The target is the hypersensitive response-inducing protein from Hypoxylaceae.

Target sequence: MKFSAAAVLFAAAAAAGSVAERDAVFSVSSFSAGCMRHSTQCVYHFFLSSPGAGEAKPVECSAPGPAGPNGELPEIKQGKCTDAAKSFNVAKVAEGLNFSVTSGEQTASHLIPKSQLVTSDEPNNVVQNYNGPTSFELTQ

Starting minibinder: MPDYEELLRRFEEQKGRMSPQKARLTANTFRVYGRVTNEGAPEWYTEEYLEMLGDILIDLLYYDQ

The two are predicted to dock like this:
Amino acid sequence: MKFSAAAVLFAAAAAAGSVAERDAVFSVSSFSAGCMRHSTQCVYHFFLSSPGAGEAKPVECSAPGPAGPNGELPEIKQGKCTDAAKSFNVAKVAEGLNFSVTSGEQTASHLIPKSQLVTSDEPNNVVQNYNGPTSFELTQ
Amino acid sequence: MPDYEELLRRFEEQKGRMSPQKARLTANTFRVYGRVTNEGAPEWYTEEYLEMLGDILIDLLYYDQ
Repeated sequence: MKFSAAAVLFAAAAAAGSVAERDAVFSVSSFSAGCMRHSTQCVYHFFLSSPGAGEAKPVECSAPGPAGPNGELPEIKQGKCTDAAKSFNVAKVAEGLNFSVTSGEQTASHLIPKSQLVTSDEPNNVVQNYNGPTSFELTQ
Repeated sequence: MPDYEELLRRFEEQKGRMSPQKARLTANTFRVYGRVTNEGAPEWYTEEYLEMLGDILIDLLYYDQ
């Protein structure tokens, strides 16, 4: 964004830090992700809601996929949700996993840092699991 | 594949012994799998997705991670 600030900070508003909170587009809850030793499948699950949504049934999103070579959580290109207008993506980046949701033309994201991805050191198989906050916000 | 009630009973018996993260993953997987099998699938649930979720649930309930 050319001036994330602009019209933005726009207004030369306060600290840049506030911008991220003001850009929250979706809230994720009940997030879980992990890989299986026997089936070598992994799965992502979460609920998705918009800020201020009432008690309406939340959108549910899920995608299984085969584990990577080292039992790693996989990238997801077109994760599905109960609202067909929404989809999610998981991309591997240097810092961890970039987790994003797209609804129409709008995409919002959250970085899952490597520190929240725990690798089992069990003697049988090494598999990766998510061990971080189960709720977080997606921002632009 | 064990039927839905057997899976539910097994989950209820085990969840207290699971780590919090495993219990959550299992509960979420079971919720999605159970909804499809008892309430009908959303259009985006393919047979492949259902099969994969079933394999995951078996792994979580019957095998060590």

All structures and binding outcomes here are predictions, with no laboratory measurement behind them.

The first mutant carries Leu60→Trp in helix 3 of the binder and is strongly disfavored by the calculation relative to the starting design, which serves as the reference. Both side chains rest against target Met36, but with tryptophan, binder Asp59 loses hydrogen bonds to target His38 and Ser39, and binder Tyr63 leaves that histidine. The bulky indole probably displaces its neighbors.

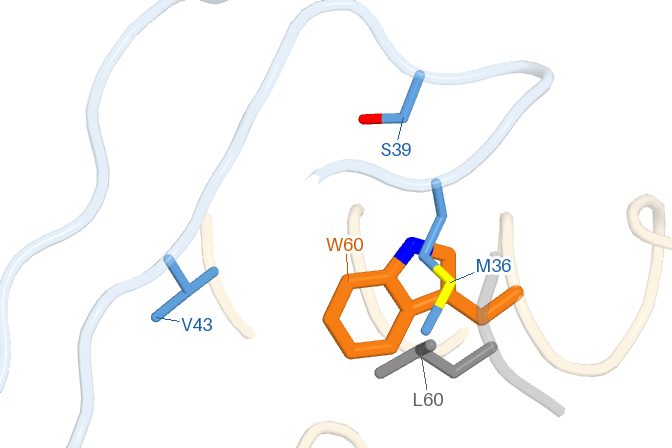
Leu60→Trp, with the old side chain in gray, the new one in orange, and target Met36, Ser39 and Val43 in blue. The close-ups each come from a single predicted structure, whose polar contacts are dashed; the text follows the consensus of the predictions, so the two can differ.

Leu53→Met, also in helix 3, is neither favored nor disfavored. The flexible methionine keeps the contact with target Pro64 and reaches target Val43 and His45. Losses elsewhere, including the contact between binder Met52 and target Gln41, may offset this gain, and the reference keeps leucine.

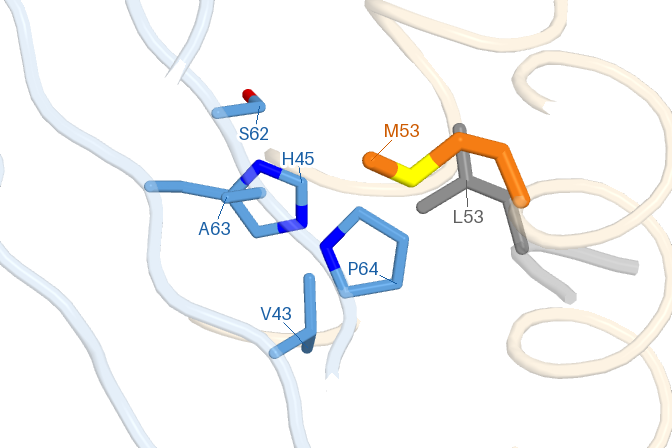
Leu53→Met beside target Val43, His45 and Pro64.

With Tyr45→Ile, in the binder loop before helix 3, the calculation shows no preference. Tyrosine only grazes target Ser62 and isoleucine makes no lasting contact, so little seems to be at stake. The change is not retained.

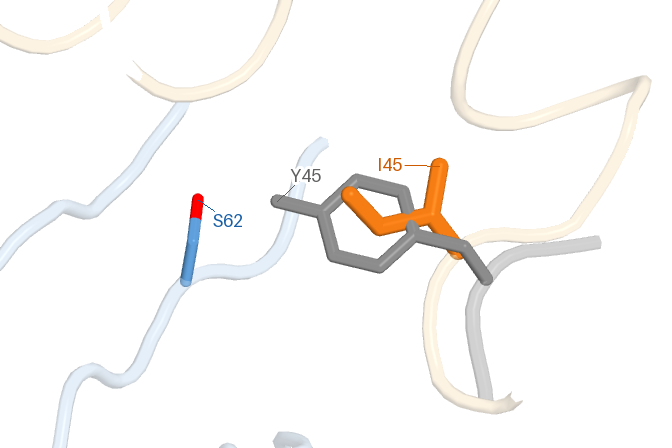
Tyr45→Ile near target Ser62.

Combining Leu53→His and Asp55→Glu in helix 3 gives a mutant about level with the reference, which stays in place. The histidine touches target Pro64 and adds a hydrogen bond to target Ser62, while the glutamate finds no steady partner. Meanwhile binder Arg31 loses its salt bridge to target Glu60, so gains and losses may cancel.

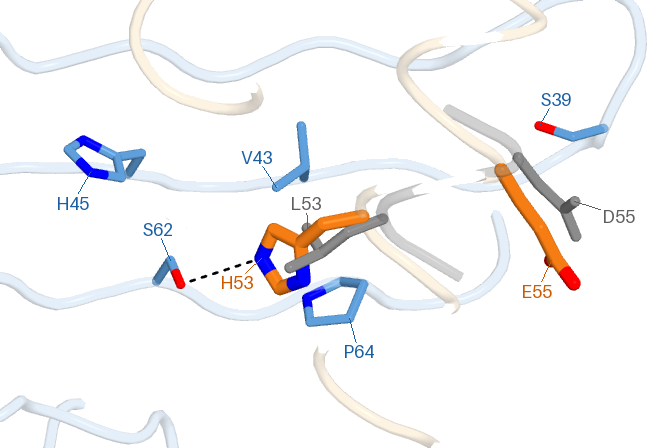
Leu53→His and Asp55→Glu with target Ser39, Ser62 and Pro64.

The calculation disfavors Arg35→Tyr in helix 2. Arginine forms a salt bridge with target Glu60, whereas the neutral ring lies against target Thr82. That new packing appears to be a poor trade for the charge pair.

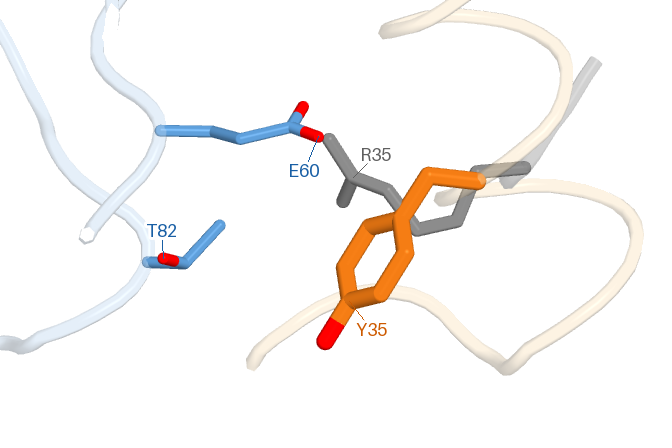
Arg35→Tyr with target Glu60 and Thr82.

Leu25→Gln in helix 2, together with Trp44→Asn in the loop, is heavily disfavored. In the reference, the leucine covers target strand residues Ser32 to Gly34 and Val43, and the tryptophan lies along target Lys80 to Thr82. The mutant cannot be placed reliably on the target. Losing two hydrophobic anchors is a plausible cause, although their contributions cannot be separated.

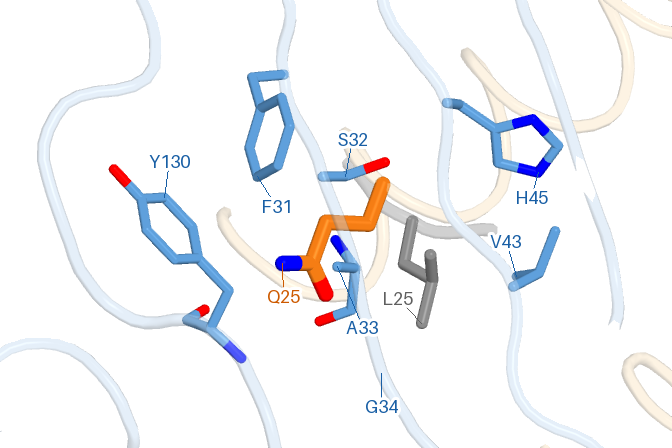
Leu25→Gln, overlaid on the reference pose, with target Ser32, Ala33, Gly34 and Val43.

Asp55→Asn in helix 3 makes no appreciable difference and is not kept. Either residue just brushes target Ser39, which suggests that the negative charge here contributes little.

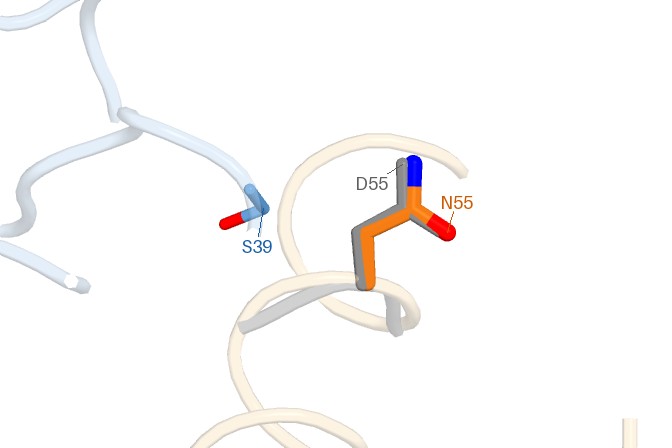
Asp55→Asn near target Ser39.

Tyr49→Gln in helix 3 is strongly favored by the calculation, and this mutant becomes the reference. Glutamine sits against target Pro64 as tyrosine did, and the gains arise around it. Binder Val32 now touches target Ser62, binder Tyr45 hydrogen-bonds to the same serine, and binder Trp44 reaches target Glu60, although binder Leu25 loses target Val43. The slimmer, polar side chain may let the adjoining loop settle closer to the target.

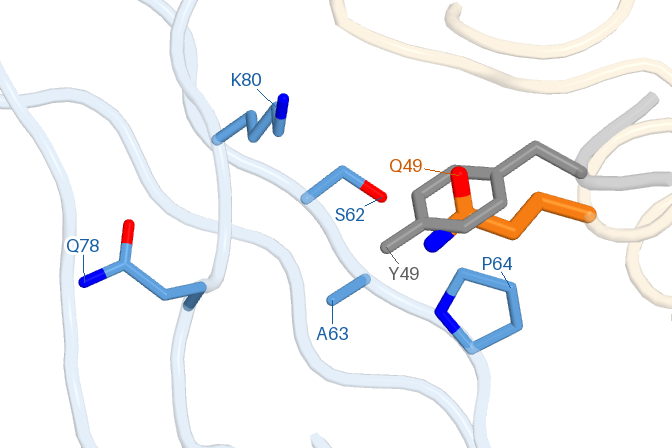
Tyr49→Gln with target Ser62, Ala63 and Pro64.

On the Gln49 background, Leu25→Ser in helix 2 with Ile56→Asn in helix 3 is disfavored by a wide margin. The leucine had covered target Ser32 to Gly34, and the isoleucine had met target Met36 and Gln41 to Val43. With both replaced, no dependable binding mode emerges. Small polar groups probably cover this strand surface poorly, but neither change can be blamed alone.

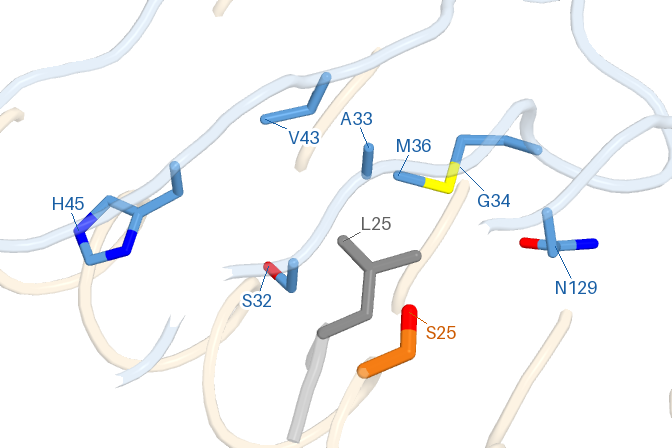
Leu25→Ser with target Ser32, Ala33 and Gly34.

Gln49→Leu in helix 3 is strongly disfavored. Glutamine contacts target Pro64, but the leucine mutant has no well-defined position on the target, so its contacts cannot explain the result. Because the two side chains are similar in size, simply being smaller than tyrosine seems insufficient; polarity or shape may also matter.

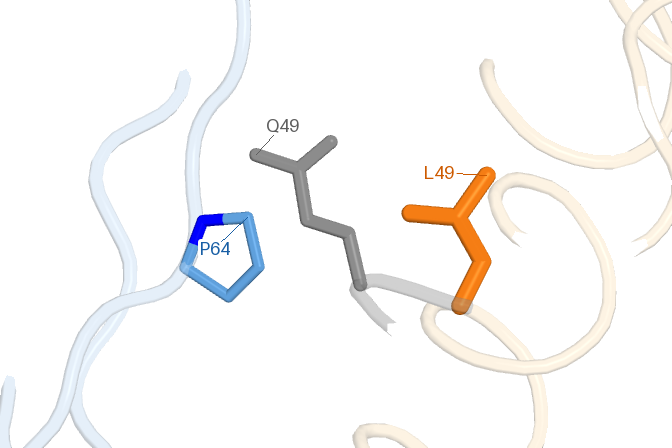
Gln49→Leu, overlaid on the reference pose, beside target Pro64.

The helix 3 pair Gln49→Met and Leu53→Ile is disfavored by the calculation. Both new side chains meet target Pro64, where the old leucine only skimmed target Val43 and His45. However, contacts that arrived with glutamine disappear: binder Val32 leaves target Ser62, and binder Trp44 leaves target Glu60. This fits a preference for glutamine at position 49, though the isoleucine may contribute.

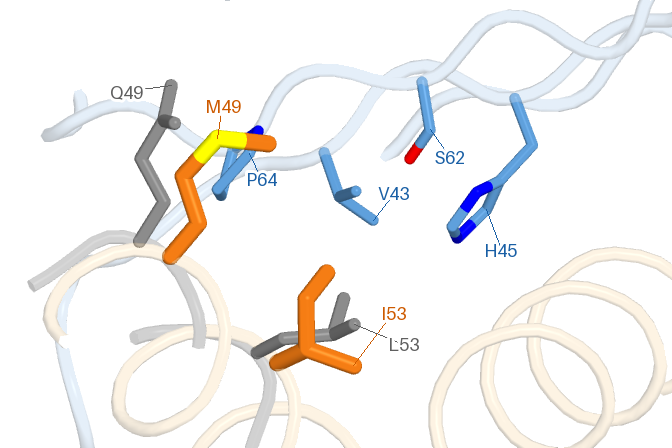
Gln49→Met and Leu53→Ile with target Val43, His45, Ser62 and Pro64.

Arg31→Glu, a charge reversal in helix 2, is heavily disfavored. Arginine lies against target Phe47 and pairs with target Glu60, whereas glutamate puts a negative charge beside that acid. Binder Thr29 also loses its hydrogen bonds to target His45, and binder Val32 its packing there. Repulsion probably disturbs this whole stretch of the helix.

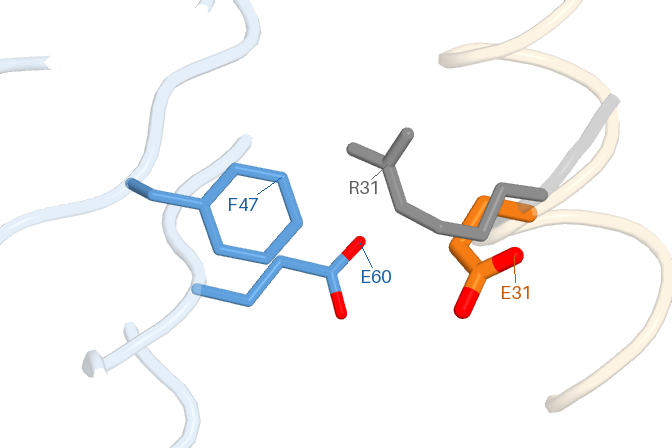
Arg31→Glu with target Phe47 and Glu60.

A mutant bearing Gln21→His and Thr29→Phe, both in helix 2, is also strongly disfavored. The original residues hydrogen-bond to target Asn131 and His45, respectively, and no reliable complex is predicted after their replacement. Phenylalanine lacks threonine's hydroxyl and may crowd the target strand, but its effect is not isolated from that of the histidine.

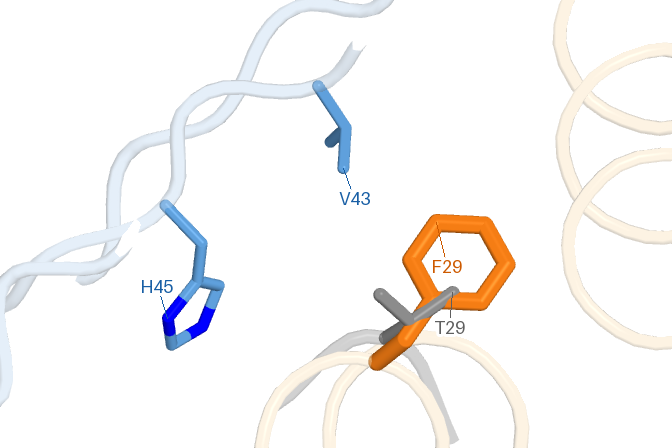
Thr29→Phe with target Val43 and His45.

Arg35→Lys in helix 2 and Tyr45→Ile in the loop are together favored by the calculation, and both join Gln49 in the reference. Lysine preserves the salt bridge to target Glu60. Isoleucine gives up tyrosine's hydrogen bond to target Ser62 and its packing against target Pro64, leaving only a glancing contact with the serine. These contacts do not explain the gain. Tyr45→Ile was neutral earlier, but in a different background, so neither change can take sole credit.

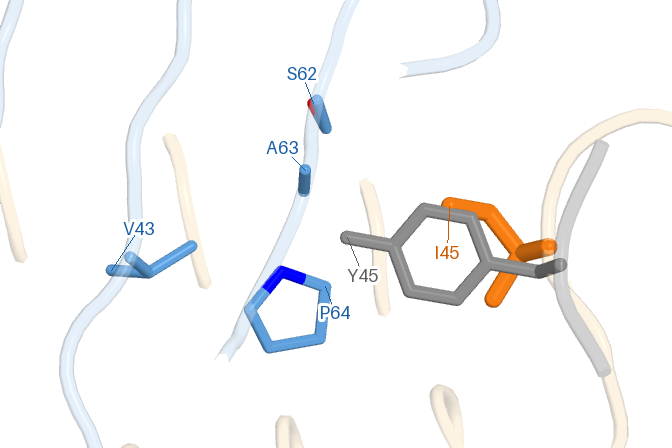
Tyr45→Ile with target Ser62, Ala63 and Pro64.

Arg24→Ile in helix 2 with Asp59→Ala in helix 3 is disfavored by a large margin. In the reference, the arginine rests on target Ser32 and Thr134, while the aspartate hydrogen-bonds to the backbone of target His38 and Ser39 and to the serine's side chain. The mutant's placement is uncertain. Alanine cannot reproduce the carboxylate's hold on this loop, a likely cost, though losing the arginine may matter too.

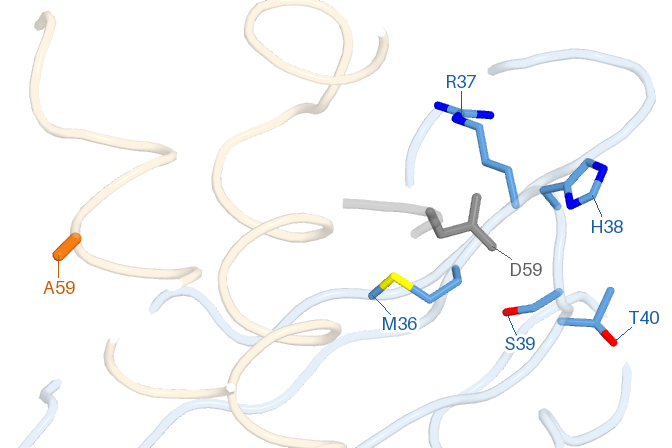
Asp59→Ala, overlaid on the reference pose, with target Met36, His38 and Ser39.

Leu25→Val in helix 2 is disfavored. Leucine lies closely over target Ser32, Ala33 and Gly34, which the shorter valine only grazes, and binder Arg24 loses its contact with target Ser32. Hydrophobicity alone appears insufficient here, since the side chain must also reach these small residues.

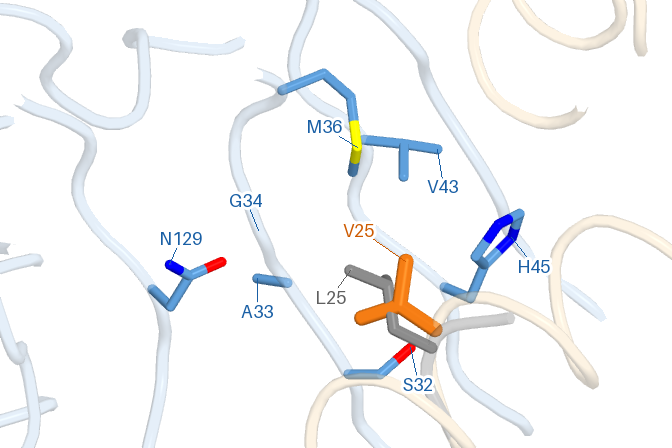
Leu25→Val with target Ser32, Ala33, Gly34 and Val43.

The best design of the series carries Arg35→Lys, Tyr45→Ile and Tyr49→Gln. The calculation strongly favors it over the start and predicts its interface with confidence.

Final sequence: MPDYEELLRRFEEQKGRMSPQKARLTANTFRVYGKVTNEGAPEWITEEQLEMLGDILIDLLYYDQ

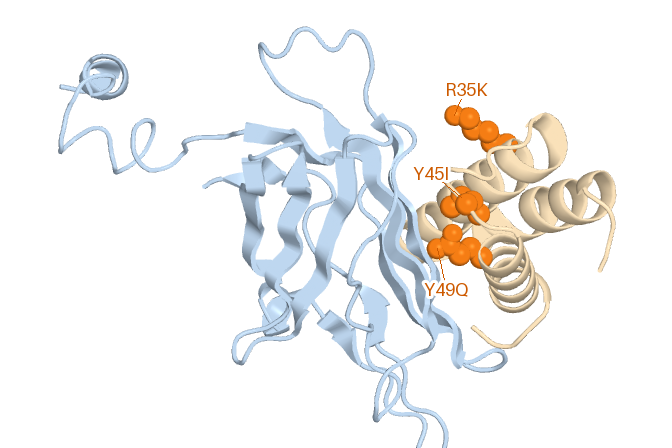
The final complex, with the target in pale blue, the binder in pale orange, and the side chains from Arg35→Lys, Tyr45→Ile and Tyr49→Gln as orange spheres.

For this target, the predictions favor a binder that covers the strands with hydrophobic side chains and surrounds them with matched polar groups. Binder Leu25 supplies the reach to target Ser32 through Gly34, binder Ile56 and Leu60 meet target Met36, and binder Trp44 lies along target Lys80 to Thr82. Target Glu60 is best served by positive charges at binder positions 31 and 35. Binder Gln21, Asn28, Thr29 and Asp59 provide modelled hydrogen bonds to target Asn131, Ser32, His45 and Ser39, respectively, although none of these binder residues was varied alone. Beside target Pro64, glutamine is the preferred residue among those tried at binder position 49, while binder positions 45, 53 and 55 tolerate some variety.

The predictions argue against an acid at binder position 31, tyrosine in place of the charge at 35, a shorter side chain at 25, leucine or tyrosine at 49, and a bulky ring at 60. They also disfavor exchanging pairs of hydrophobic anchors for polar residues.